The surface this binder covers on NirD, the small subunit of a nitrite reductase from Microbacteriaceae, is a patch of strands and loops with a little helix. Leucines, a tryptophan and a proline lie there among charged side chains. The binder, a 63-residue minibinder, meets it with its third and fourth helices. All structures and binding outcomes here are computed, so experiments might tell a different story.

Target sequence: MTLIESPAARPTDASHDGLDWIAACHLTQLEPLWGEAVLLPDGSQAALFLLPDGRLFATDNFDPEAHAMVMSRGLVGTRTVDGAIRPTIASPLHKDVYDLETGRCYTSAHLALPTLPVRVRAGVVELRKS

Starting binder: MKLIEEFKDIDKVKLEDVKELIEKYGSSIEIDFLLDELEEVNPDNKEMRRQIIKKLFKALEEQ

Predicted structure:
């Protein structure tokens, strides 16, 4: 598993309304369908996913069923739910499937995968912790 | 070792090639999961198939 350490962990656009964005990596470090684990300044890990259509998603890297930092290694896919195609991430250890937008688990009702806001600023992928 | 570089065309990697590599380098929970996914994937879904094979090779290399 490749672990990307966030560059010198500094809020890059801490707005005056209290929102802190954390620089995670350059967009060019991401490959479609190839999740990346990112070590955040507080010691937690996020998982970044780039889809072939250019959308970005971020989740916890902690797999809530496996209790391991492995979500970045899972399989990116889709699932049709109520007639809509949803982007998904499947755990590499327990096969649970999570919605990348909402964190809803489609395979185990008691599980959820927290997601993080993600954006790109000047080629840098940024995450926000609440 | 970089298994991905040993194959000229990932789309021509066969299930038996992967099974031979697993026999040679050993398996794991992640590798077993990925092999199951490779066996079940629609072969016309080339993008998913490539994802599975690349992740299998990476998992084998990390052992």
């Amino acid at each position: 598993m490749t672990l990307i350490e966030s560059p010198a962990a500094r809020p890059t656009d801490a707005s005056h309304d209290g929102l802190d964005w954390i620089a995670a990596c350059h967009l060019t470090q991401l490959e479609p369908l190839w999740g990346e684990a990112v070590l955040l300044p507080d010691g937690s890990q996020a998982a970044l996913f780039l889809l072939p259509d250019g959308r970005l998603f971020a989740t916890d890297n902690f797999d809530p069923e496996a209790h391991a930092m492995v979500m970045s290694r899972g399989l990116v896919g889709t699932r049709t739910v109520d007639g809509a195609i949803r982007p998904t991430i499947a755990s590499p250890l327990h096969k649970d499937v999570y919605d990348l937008e909402t964190g809803r688990c489609y395979t185990s009702a008691h599980l959820a995968l927290p997601t993080l806001p993600v954006r790109v600023r000047a080629g840098v992928v940024e995450l926000r912790k609440s | 070792m970089k298994l991905i570089e040993e194959f000229k065309d990932i789309d021509k990697v066969k299930l038996e090639d992967v099974k031979e590599l697993i026999e040679k380098y050993g398996s794991s929970i992640e590798i077993d999961f990925l092999l199951d996914e490779l066996e079940e994937v629609n072969p016309d879904n080339k993008e998913m198939r490539r994802q599975i094979i690349k992740k299998l090779f990476k998992a084998l290399e990390e052992q």

Each candidate is made from the best design so far, and its edits are kept only if predicted binding improves. Residues belong to the binder unless marked as the target's.

Q51, in helix 4, rests against target L33, L75 and V76 and hydrogen-bonds to the backbone of that valine. What does Q51W do?

Result: The candidate is a far poorer predicted binder, with no reliable placement on the target. Tryptophan probably cannot reproduce the amide's hydrogen bond and may be too bulky here.

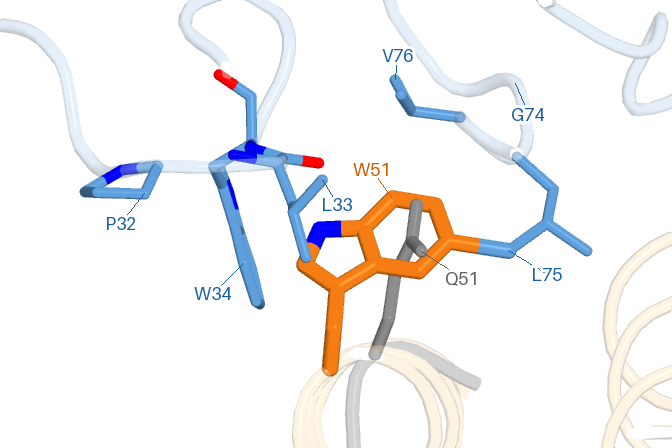
Q51W beside target L33, L75 and V76, with the old side chain gray, the new one orange and target residues blue. Each close-up shows one of several predicted models, with close polar atoms joined by dashes; the discussion ignores those that don't recur across predictions.

Near the end of helix 4, E62 forms a salt bridge with target R73 and a hydrogen bond to the backbone of target M1. How does E62A fare?

Result: It is predicted to bind worse. Alanine makes no lasting contact, and the loss of both polar links is the likely cost.

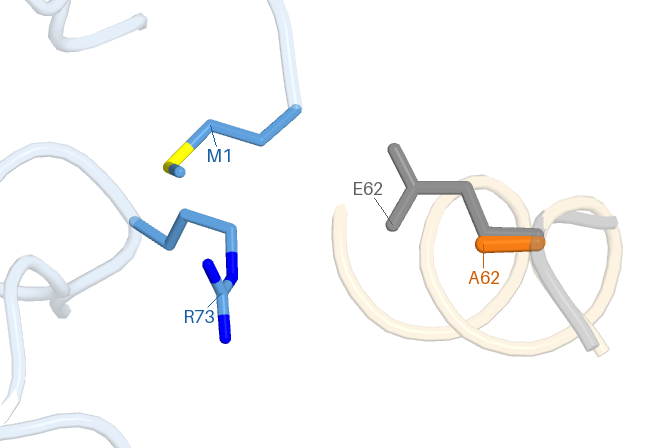
E62A with target M1 and R73.

E30 also pairs with target R73, from helix 3. What happens with E30I?

Result: The edit is expected to reduce affinity. Isoleucine lies against target R73 and P92, but nonpolar contact apparently cannot replace the charge pair. Elsewhere, Q51 stops packing against target V76, and K54 loses its salt bridge to target E31.

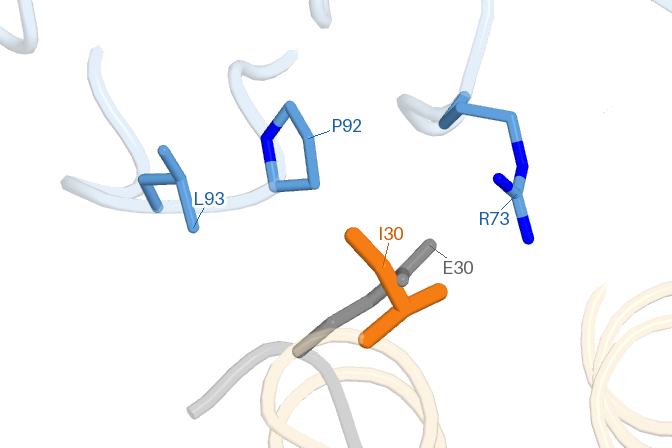
E30I with target R73, P92 and L93.

K55, in helix 4, lies along target W34 and hydrogen-bonds to the backbone of target L33 and G74. What follows from K55S?

Result: This candidate is predicted to bind far worse, and its position on the target becomes uncertain. Serine can donate a hydrogen bond, but is presumably too short to reach those backbone groups.

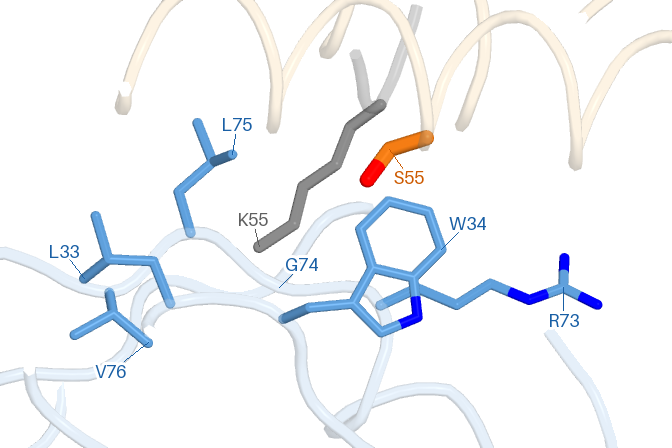
K55S with target L33, W34 and G74.

E47, early in helix 4, touches target L33 and P52. What should we expect of E47I?

Result: It is a better predicted binder and becomes the best design so far. Isoleucine only grazes target L33, while neighbouring M48 now meets target L75. The gain may come from that contact or from removing a negative charge.

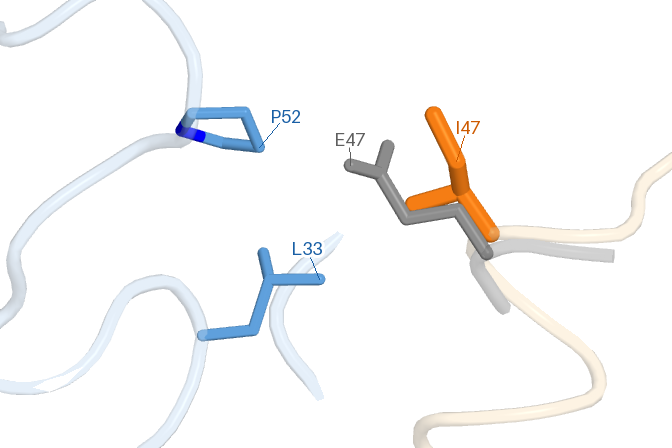
E47I with target L33 and P52.

With I47 in place, Q51 still contacts target L33, L75 and V76 and keeps its backbone hydrogen bond. How about Q51F?

Result: The edit is expected to reduce affinity greatly. The ring touches target L33, W34 and L75 but cannot make the hydrogen bond. K55 trades its two backbone bonds for one to target R73, and L34 leaves target L75, suggesting that the ring unsettles the surrounding fit.

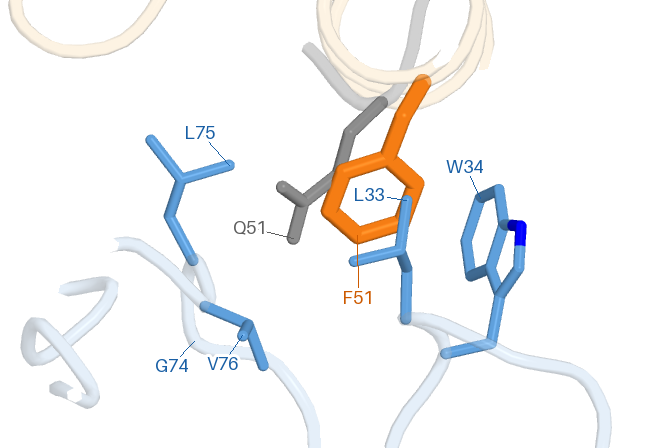
Q51F with target L33, W34, L75 and V76.

K58, in helix 4, leans on target W34. Does K58R, which keeps the charge, make a difference?

Result: The candidate is predicted to bind better, so R58 is carried forward. Arginine keeps the tryptophan contact, meets target R73 and hydrogen-bonds to its backbone. These gains seem to outweigh the nearness of two positive charges and the loss of a salt bridge between D36 and target K95.

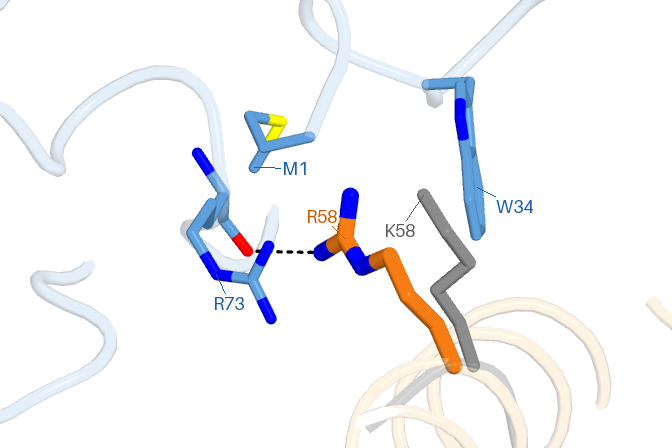
K58R with target M1, W34 and R73.

E30 now touches target P92 as well as pairing with target R73, and Q51 still sits against target L33, L75 and V76. What does E30M + Q51F give?

Result: It gives a far poorer predicted binder with no dependable bound arrangement. Q51F alone is very costly and could explain this, so the share due to E30M is unknown.

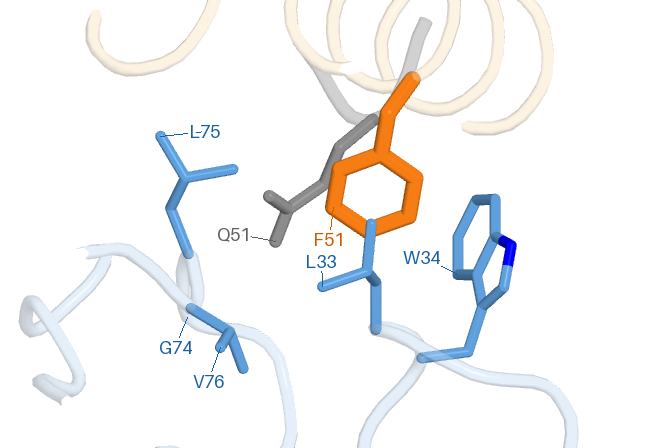
The Q51F edit of this pair, with target L33, W34, L75 and V76.

I29, in helix 3, makes a nonpolar contact with target L93. What if I29E puts a charge there?

Result: Predicted binding is about the same, and I29 stays. Glutamate only brushes target L93, and the contacts of E30 with target P92 and M48 with target L75 lapse. These contacts seem to count for little, which also weakens M48 as the explanation for E47I.

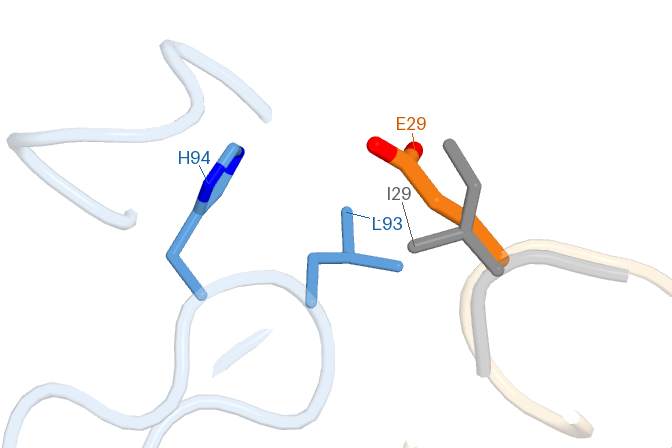
I29E with target L93 and H94.

In the best design so far, the only contact of E62 is its salt bridge to target R73. Where does E62Y lead?

Result: The candidate is predicted to bind worse. Tyrosine hardly reaches target M1, although D36 regains target K95. As with alanine, the missing negative charge is the likely cause.

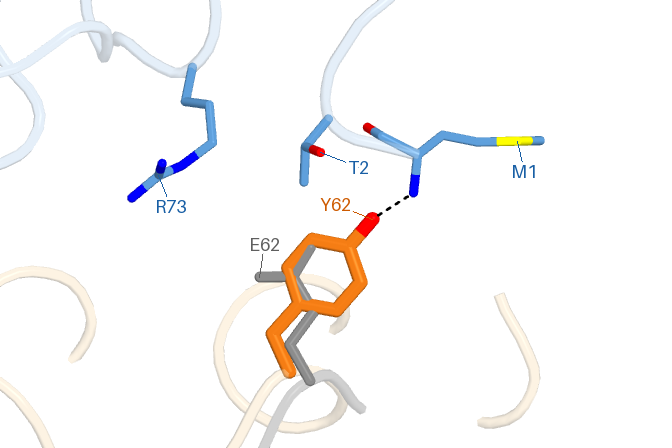
E62Y with target M1, T2 and R73.

K19 sits in helix 2 and has no regular contact with the target. What comes of reversing its charge with K19E?

Result: Expected affinity is essentially unchanged, and the edit is not kept. Glutamate finds no partner either, as suits a position away from the interface.

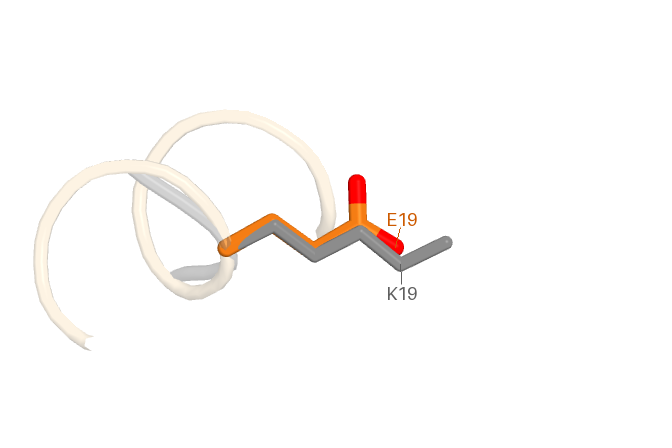
K19E, with no target residue near enough to draw.

K54, in helix 4, pairs with target E31 and lies against target W34. How does K54T compare?

Result: It is a poorer predicted binder. Threonine loses the salt bridge and scarcely meets the tryptophan, probably because it lacks both charge and reach. D36 pairs with target K95 again, without making up the loss.

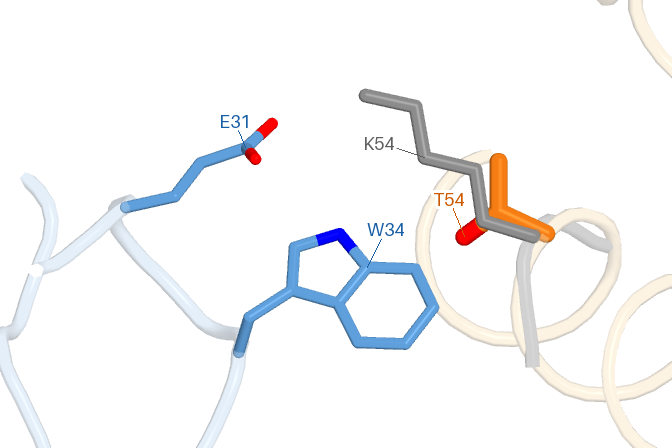
K54T with target E31 and W34.

Between them, Q51 and K55 hydrogen-bond to the backbone of target V76, L33 and G74. What is the effect of Q51E + K55P?

Result: The pair is expected to reduce affinity sharply, and no trustworthy placement emerges. Glutamate lacks glutamine's hydrogen-bond donor, while proline removes the lysine's amine and tends to break helices. Either edit could be responsible.

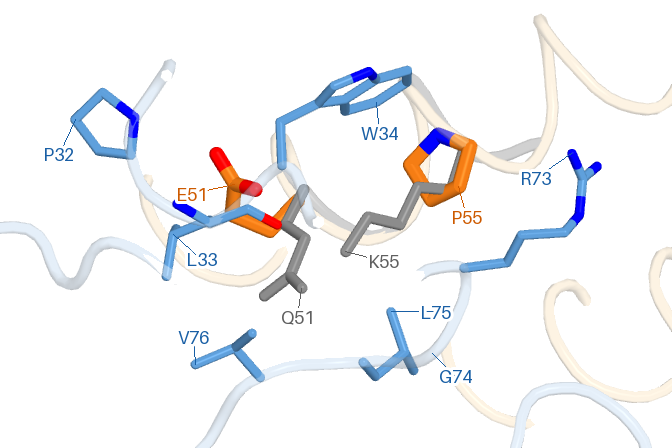
Q51E + K55P laid onto the earlier design's pose, with target L33, W34, G74 and V76.

N45 lies in a binder loop without a steady partner on the target. Does N45D change anything?

Result: The candidate is predicted to bind about as well, so N45 remains. Aspartate has no steady partner either. D36 gains target K95 and M48 loses target L75, shifts that may be minor or may cancel.

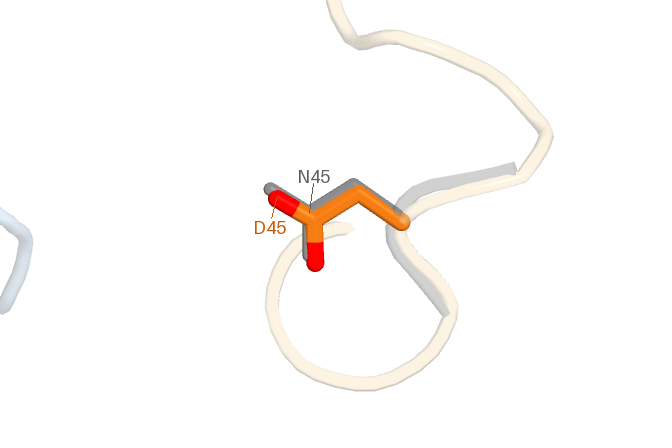
N45D, with no target residue close enough to show.

R58 rests on target W34 and R73 and hydrogen-bonds to the latter's backbone. What would R58Y do?

Result: It is expected to reduce affinity. Tyrosine keeps target W34, and also touches target M1 and bonds to its backbone, but gives up target R73. The end of the target chain may be a more mobile, less useful partner.

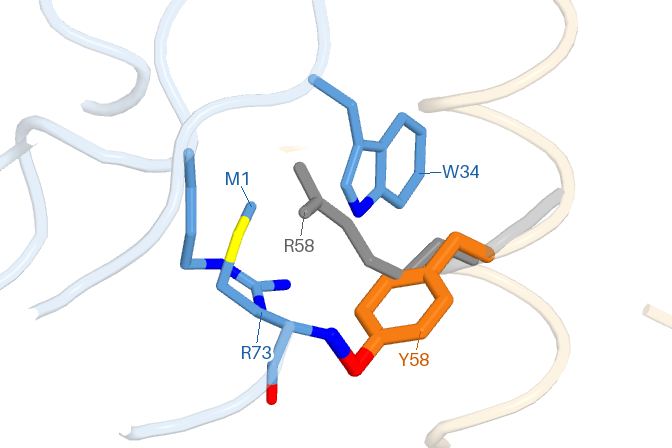
R58Y with target M1, W34 and R73.

L34 and E37, in helix 3, both touch target L75. How does L34Y + E37S turn out?

Result: The pair is expected to enhance affinity, and both edits join the best design so far. Y34 contacts target L75 and P92 and hydrogen-bonds to the backbone of target R73, as R58 loses its own bond there. S37 only skims target L75. F33 gains target S91 and D36 pairs with target K95, while E30 leaves target P92. Tyrosine's mix of packing and hydrogen bonding is a plausible cause, but the two edits are not separated.

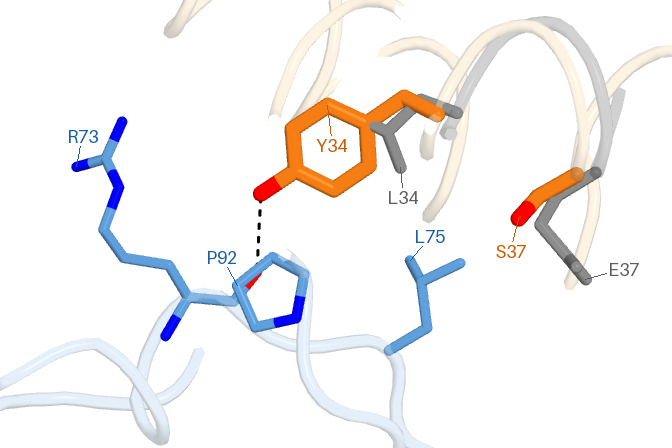
L34Y + E37S with target R73, L75 and P92.

Y34 now spans target L75, P92 and the backbone of target R73. With S37 held fixed, what does Y34V show?

Result: The candidate is a poorer predicted binder. Valine makes no consistent contact and F33 loses target S91, although R58 recovers its backbone bond and E30 again meets target P92. Tyrosine's reach probably matters, though this comparison is with valine and not the original leucine.

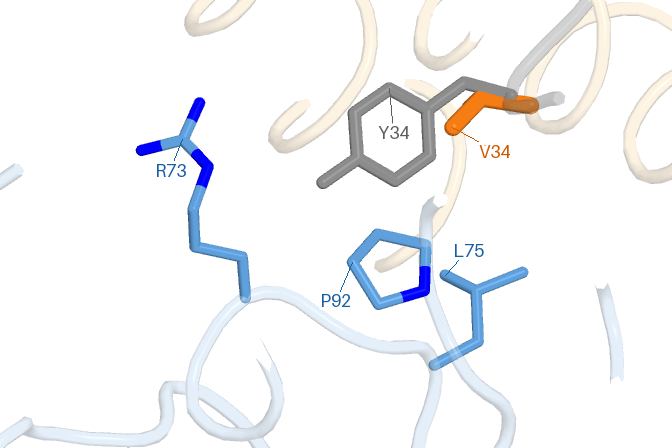
Y34V with target R73, L75 and P92.

F33, in helix 3, sits among target L75, S91, P92 and K95, while I47 just grazes target L33. What does F33L + I47Q bring?

Result: It is a comparable predicted binder, and neither edit is kept. The new leucine contacts target L93, H94 and K95, and Q47 meets target L33 and P52. Both edits may be tolerated, or their effects may offset each other.

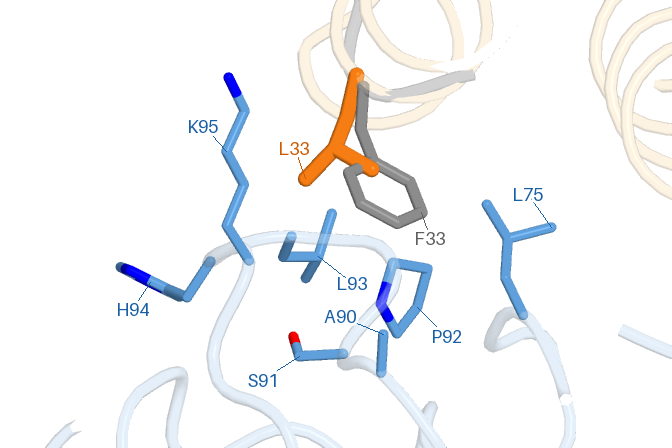
The F33L edit of this pair, with target L75, S91, P92, L93, H94 and K95.

The best design overall carries L34Y + E37S + E47I + K58R. It is predicted to bind far better than the starting binder, and its interface is modelled with confidence.

Final binder: MKLIEEFKDIDKVKLEDVKELIEKYGSSIEIDFYLDSLEEVNPDNKIMRRQIIKKLFRALEEQ

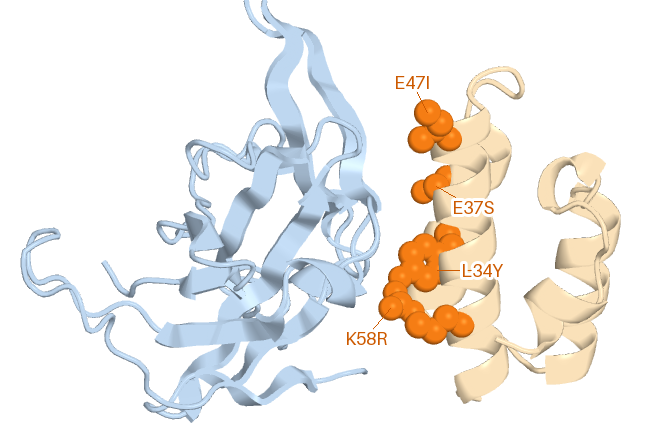
The final complex, with the target pale blue, the binder pale orange and the side chains that differ from the start as orange spheres.

So what does this target want from a binder? Above all, the predictions favor long polar side chains in helix 4 that reach its backbone: Q51 for target V76, and K55 for target L33 and G74. Around these they favor matched charges, with E30 and E62 facing target R73 and K54 facing target E31. At position 58, arginine, which spans target W34 and R73, does better than lysine or tyrosine.

In helix 3, the predictions favor Y34, alongside S37, covering target L75 and P92 and adding a backbone hydrogen bond. They prefer isoleucine to glutamate at position 47, although its own contacts do not explain why. Positions 19, 29 and 45 each accept an acidic residue with little predicted effect. The changes to avoid are aromatic rings at 51, short side chains at 34, 54 or 55, and uncharged replacements for the glutamates that face target R73.